Student: How does a binder grip a site where strands put hydrophobic side chains right beside charged ones? It has to cover the first kind without stranding the second.

Tutor: That is the problem posed by this YbaB/EbfC family nucleoid-associated protein from 16SrIV. Every structure and outcome here comes from prediction, with nothing measured at the bench.

Student: The target sequence is MDEEMIKKINKIRDNIDKAQKEIENKEFTCRKDNVFIVMRGTRKVVKIIIDAKEKEFINSLELIQKNLLLAMNDILEQIENTSKELFLNASEN

The starting nanobody, numbered sequentially, is QVQLVESGGGLVQAGGSLRLSCAASGFTFSNSYVAWYRQAPGKEREWVAAISRDGSTTRYADSVKGRFTISRDNAKNTVYLQMNSLKPEDTAVYYCNVIYFPSEFEYDTYWGQGTQVTVSA

A model of the two together, with the target as the first chain:
């Protein structure tokens, strides 16, 4: 491997490290009806809110469970998609 | 006391642009999560866009992706919605919604009064 190729690999590695730190410093959110969730890009859950102000909440435990599932998976997809974009950009430069 | 005041709505031709503002007071705005919602006549309120506390992540409904941009200026306690390439389908009252955490396990939710956006063909 020649010196020019080694320099390219090291630059890409540095860009990837920067991208990883960038994703880890982001917060991602999702709201599904009365459920609101915040995660960090590390996938740590920071906040969960179930807004129980409306009377329908009492009779909608199944709806709350559904919205929690949808919101959690939505955020995990957001994190994955943002990560792919950041790492793609880091590898192309 | 908490206040959220939307402004910037109006009548615009299809293909035009508007910039909505939501000015906030009465809480630590930089520790809040802001979203825009809209409600057209006879329809349920729908989510449009959301922005994280420091503005580093944004999220958009599929119907507005590529046309709308949410942003915030925490020094001015204001969130914006830049709306480009407007369509008659975008006609609605636009509301800002804030979720604010005064402590780790406490939260408050606030809504503005709304601003009318009308897009003519």

Each round changes the best design so far. Binder Tyr33 in CDR1 hydrogen-bonds to target Glu27 and rests on Thr29, Phe36 and Val38. Arg59 in CDR2 forms a salt bridge with target Asp74 and touches Gln78. What do Y33W and R59M do?

Tutor: The pair is predicted to be strongly deleterious, and no reliable pose emerges. Both polar links may be lost, but the effects can't be separated.

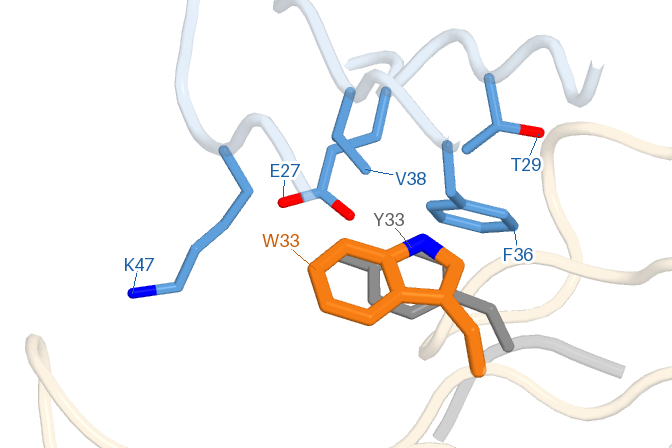
Y33W by target Glu27, Thr29, Phe36 and Val38, with the old side chain gray, the new orange and the target blue. In every panel, a dashed line is a polar contact in that particular model; the text goes by what most predictions agree on, which may be fewer bonds.

Student: What about Y33N, replacing that ring with a small amide?

Tutor: This is predicted to be strongly deleterious, with placement uncertain. Asparagine can hydrogen-bond, but is probably too short to reach target Glu27 or cover Phe36.

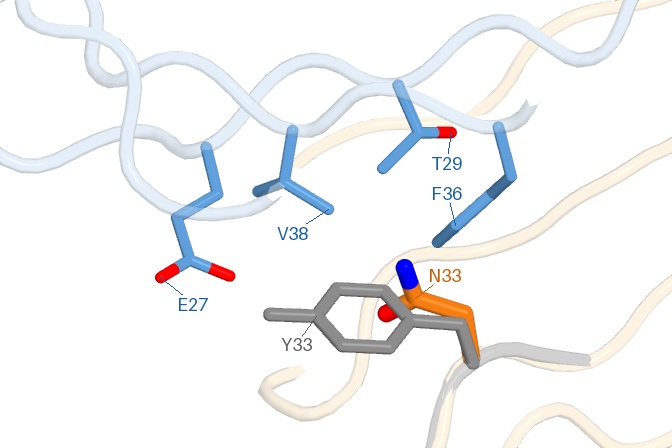
Y33N overlaid on the earlier pose, near target Glu27 and Phe36.

Student: Binder Tyr107 in CDR3 lies against target Ile49. How does Y107I fare?

Tutor: It is predicted to be strongly deleterious, leaving no dependable pose. Hydrophobicity alone seems insufficient here.

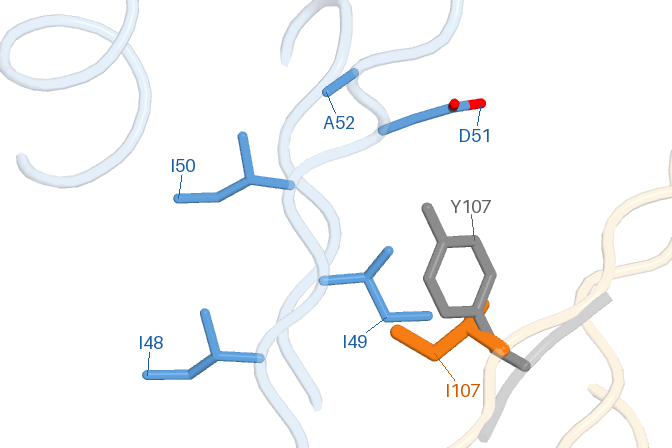
Y107I overlaid on the earlier pose, near target Ile49 and Asp51.

Student: And Y33W alone, over target Glu27 and Phe36?

Tutor: The change is predicted to be deleterious. Tryptophan still covers target Thr29, Phe36 and Val38, but loses the Glu27 hydrogen bond. The pose shifts, and binder Tyr107 bonds to target Asp51. Position 33 apparently needs both ring and hydroxyl.

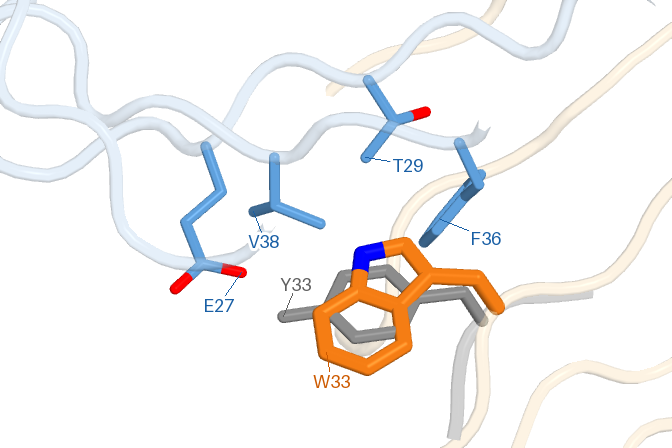
Y33W beside target Glu27, Thr29, Phe36 and Val38.

Student: What of R59K with Y107F, at the contacts with target Asp74 and Ile49?

Tutor: Though conservative, they are predicted to be strongly deleterious, and the pose is unresolved. Lysine's shorter reach or the missing hydroxyl could be responsible.

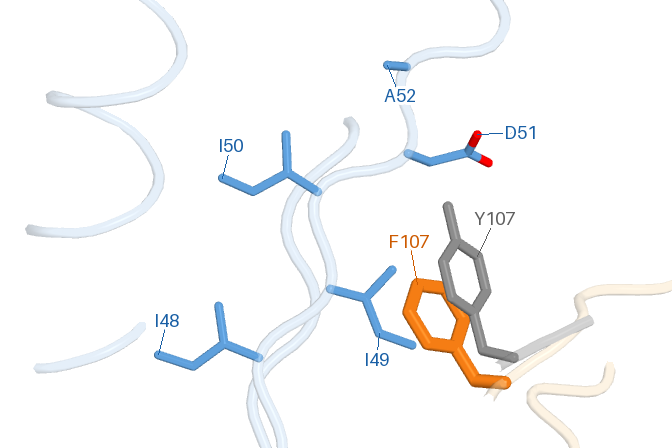
Y107F overlaid on the earlier pose, near target Ile49 and Asp51.

Student: In CDR3, Ile99 touches target Phe36, and Glu104 makes a backbone hydrogen bond with target Lys47. How about I99V and E104L?

Tutor: Together they are predicted to be deleterious, without a trustworthy pose. Valine may cover less, and leucine removes an acid near a lysine.

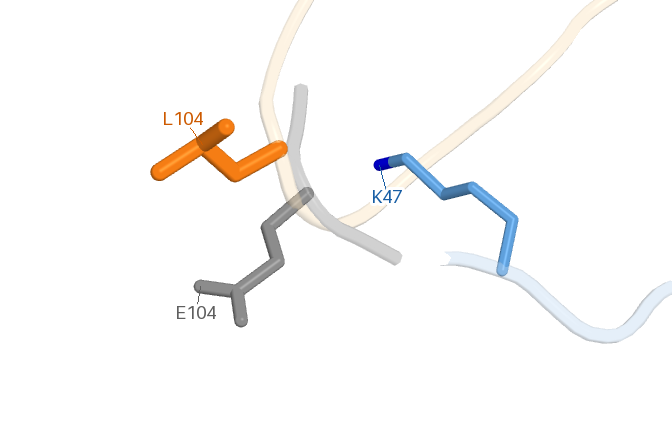
E104L overlaid on the earlier pose, near target Lys47.

Student: Binder Phe101 leans on target Lys47 and Ile49, while Phe105 only grazes Lys47. What follows from F101V and F105L?

Tutor: They are predicted to be beneficial, and both carry forward. Val101 retains only the contact with target Lys47, which Leu105 still grazes. The pose shifts, and binder Ser103 and Glu106 gain backbone hydrogen bonds with Lys47. Less bulk may let the loop settle closer.

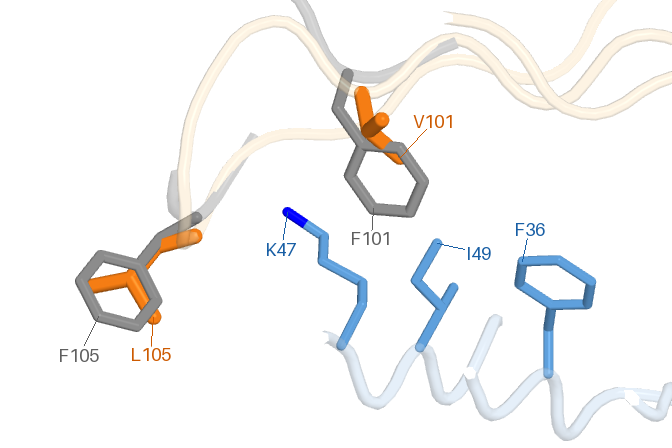
F101V and F105L near target Phe36, Lys47 and Ile49.

Student: Binder Val101 and Glu104 both meet target Lys47. What about V101F with E104G?

Tutor: That is predicted to be deleterious. The binder docks differently, with Phe101 on target Phe87 and Gly104 making no lasting contact. Added bulk or flexibility may unsettle the loop.

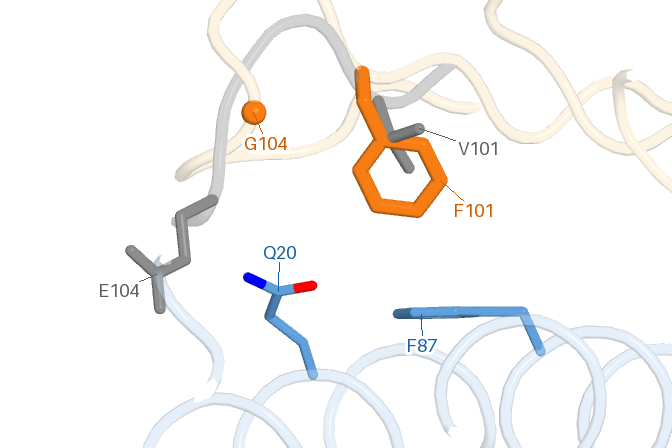
V101F and E104G near target Gln20 and Phe87, with the old binder overlaid on the new pose.

Student: Binder Ser56 in CDR2 has a backbone hydrogen bond with target Lys26, and Leu105 brushes Lys47. What do S56T and L105Q bring?

Tutor: They are predicted to be neutral and aren't kept. Both contacts persist, probably because neither depends much on the side chain.

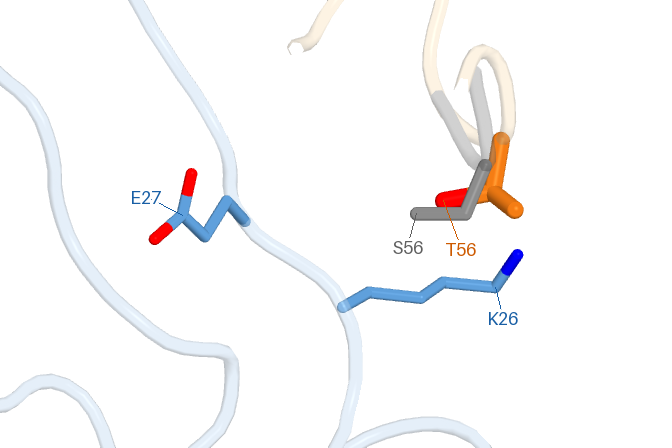
S56T beside target Lys26 and Glu27.

Student: Binder Ser103 and Glu104 both hold target Lys47 through backbone bonds. And S103Q with E104G?

Tutor: This combination is predicted to be strongly deleterious. In a different pose, Gln103 meets target Arg43 and Gly104 has no stable partner. Both rounds with Gly104 relocate the binder, suggesting a role in loop shape, though neither isolates it.

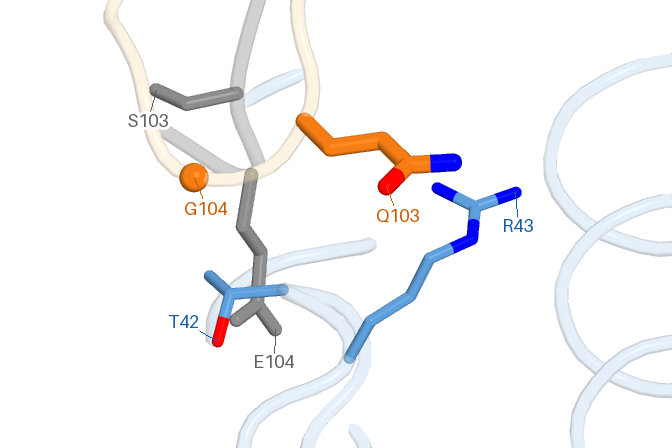
S103Q and E104G near target Thr42 and Arg43, with the old binder overlaid on the new pose.

Student: Binder Ile99 now touches target Arg31 and Phe36, and Tyr107 touches Ile49 and Asp51. How do I99L and Y107G fare?

Tutor: They are predicted to be deleterious. Leu99 keeps only target Phe36, and Gly107 scarcely reaches Ile49. Binder Glu104 and Glu106 lose their bonds with target Lys47, which now lies near binder Arg53. Lost ring packing and charge repulsion plausibly contribute.

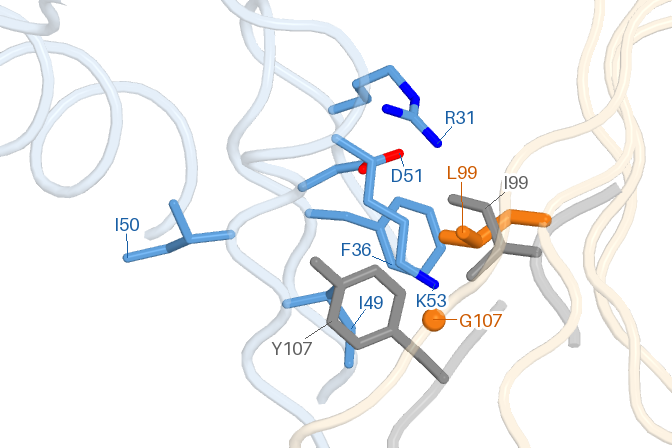
I99L and Y107G near target Arg31, Phe36 and Ile49.

Student: What about R59N, opposite target Asp74, with I99E, beside Arg31 and Phe36?

Tutor: The result is predicted to be deleterious. Asn59 trades its salt bridge for a hydrogen bond to target Gln78. Glu99 pairs with target Arg31, but binder Asn97 loses its bond to that arginine. Placing a charge against Phe36 may also be costly.

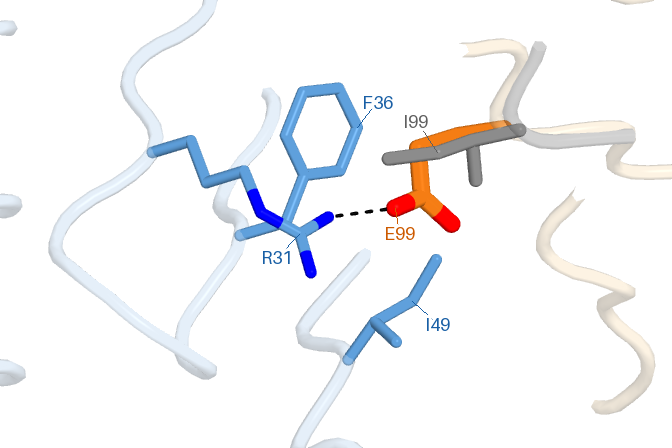
I99E beside target Arg31, Phe36 and Ile49.

Student: And Y107F alone, over target Ile49 and Asp51?

Tutor: Removing just the hydroxyl is predicted to be strongly deleterious, with no convincing pose. Tyrosine's packing contacts don't explain that, though a polar tip may suit the nearby aspartate.

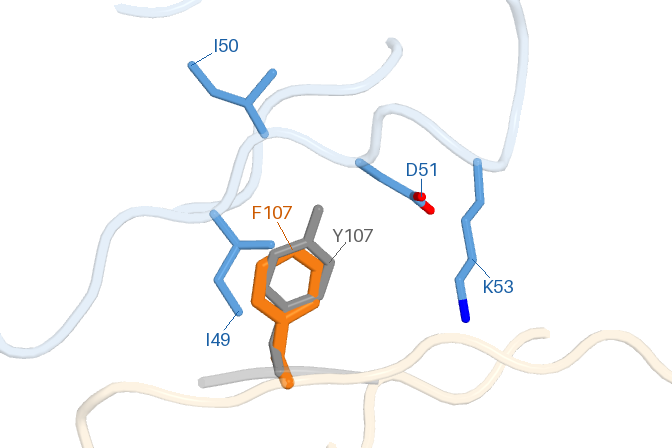
Y107F near target Ile49, Asp51 and Lys53.

Student: What does R59H do, at the salt bridge with target Asp74?

Tutor: It is predicted to be beneficial and joins the best design so far. His59 gives up the bridge, stays against target Gln78 and hydrogen-bonds to the backbone of Thr29, while binder Glu106 loses its Lys47 bond. A compact ring anchored to backbone may fit better than a long, flexible charge.

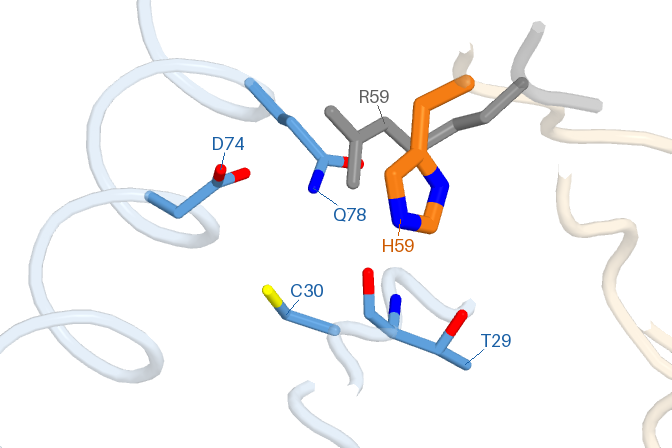
R59H among target Thr29, Cys30, Asp74 and Gln78.

Student: With His59 bonded to target Thr29 and binder Glu106 just skimming Lys47, what of H59R and E106R?

Tutor: They are predicted to be strongly deleterious, and placement becomes uncertain. The first undoes the histidine gain, and the second may repel target Lys47.

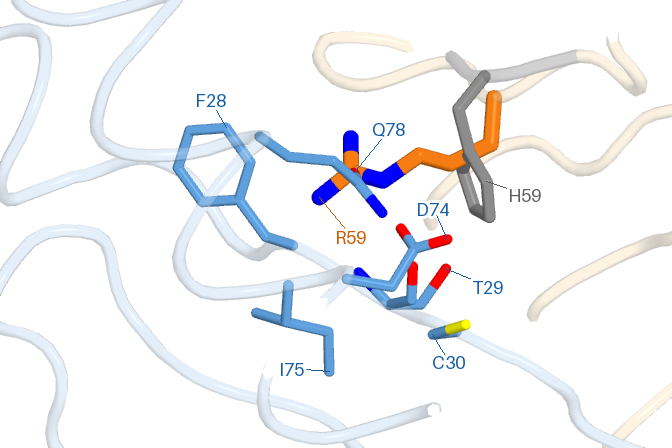
H59R overlaid on the earlier pose, near target Thr29, Asp74 and Gln78.

Student: In CDR3, Leu105 lightly touches target Lys47, and Thr109 lightly touches Asp51. How about L105F and T109I?

Tutor: The pair is predicted to be beneficial, so both stay. Phe105 makes no consistent contact, but Ile109 packs against target Asp51 and Glu54. Binder framework Trp111 gains a hydrogen bond to Glu54, while Ile99 leaves target Arg31. Wider coverage of this target loop probably helps, though neither change is tested alone.

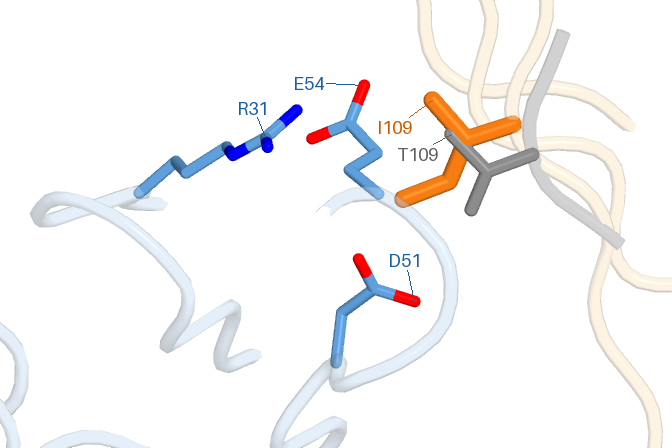
T109I near target Arg31, Asp51 and Glu54.

Student: Binder Thr57 in CDR2 rests on target Lys26 and Phe28 and bonds to the backbone of Glu27. Tyr107, still on Ile49, now hydrogen-bonds with target Asp51 and, through backbone, Lys53. What about T57I with Y107F?

Tutor: They are predicted to be strongly deleterious. Much of the packing survives, but those hydrogen bonds vanish, along with the contacts to target Glu54. The two hydroxyls probably help align the binder.

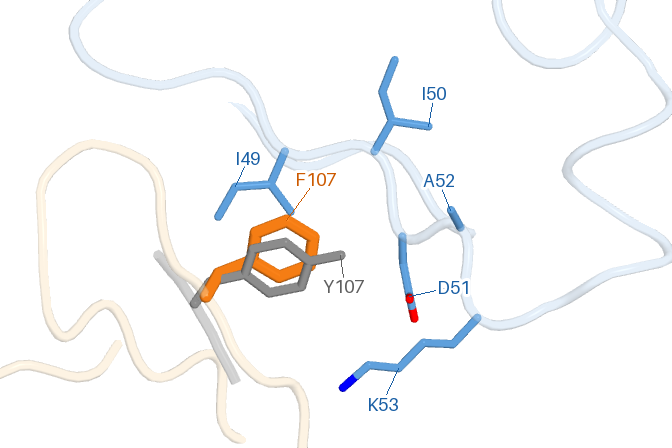
Y107F near target Ile49, Asp51 and Lys53.

Student: And E104R with Y107V, at the bonds with target Lys47 and Asp51?

Tutor: These are predicted to be strongly deleterious, giving no credible pose. Valine lacks both ring and hydroxyl, and arginine may repel Lys47.

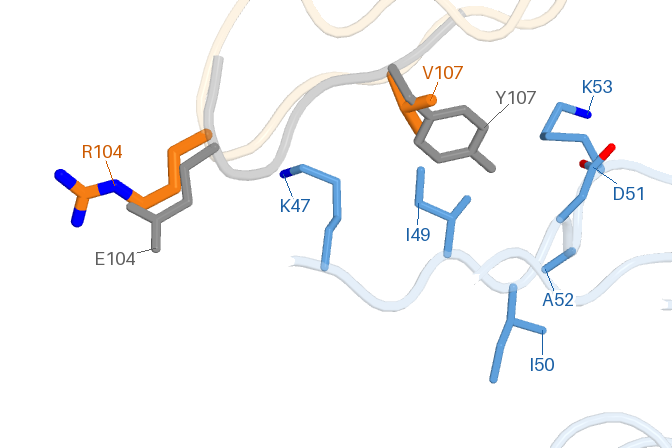
E104R and Y107V overlaid on the earlier pose, near target Lys47, Ile49 and Asp51.

Student: What of T57S, against target Lys26 to Phe28, with E104R at Lys47?

Tutor: This is predicted to be deleterious. Both keep their hydrogen bonds, but Ser57 no longer packs on target Lys26 and Phe28, presumably for lack of a methyl. The contacts with target Glu54 also disappear, despite new bonds elsewhere.

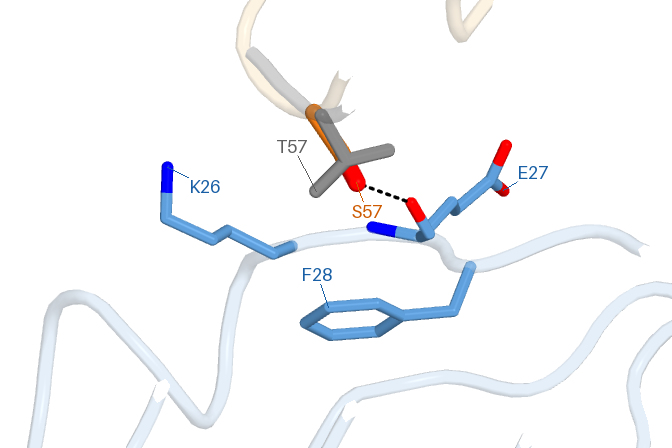
T57S beside target Lys26, Glu27 and Phe28.

Student: Which design comes out best overall?

Tutor: The one carrying R59H, F101V and T109I, with position 105 back at phenylalanine. It is predicted to be far better than the start, with a confidently modelled interface.

Its sequence is QVQLVESGGGLVQAGGSLRLSCAASGFTFSNSYVAWYRQAPGKEREWVAAISRDGSTTHYADSVKGRFTISRDNAKNTVYLQMNSLKPEDTAVYYCNVIYVPSEFEYDIYWGQGTQVTVSA

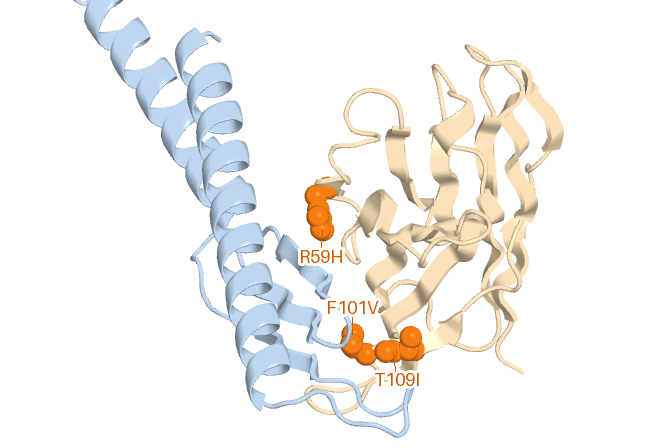
The final complex, with the target pale blue, the binder pale orange and side chains differing from the start as orange spheres.

Student: So what does this target want?

Tutor: The predictions favor rings with polar tips: binder Tyr33 spanning target Phe36 and Glu27, and Tyr107 spanning Ile49 and Asp51. In CDR2 they favor Thr57, with both methyl and hydroxyl, and His59 against the target's backbone. Less certainly, CDR3 suits hydrophobic Ile99, small Val101, Glu104 by target Lys47, and Ile109 near Glu54. Binder Arg53, Asn97 and Asp108, never varied, pair with target Glu27, Arg31 and Lys53.

The predictions disfavor replacing either tyrosine and, from paired changes only, putting glycine at 104 or arginine near target Lys47. An extra salt bridge is no guarantee of a better design.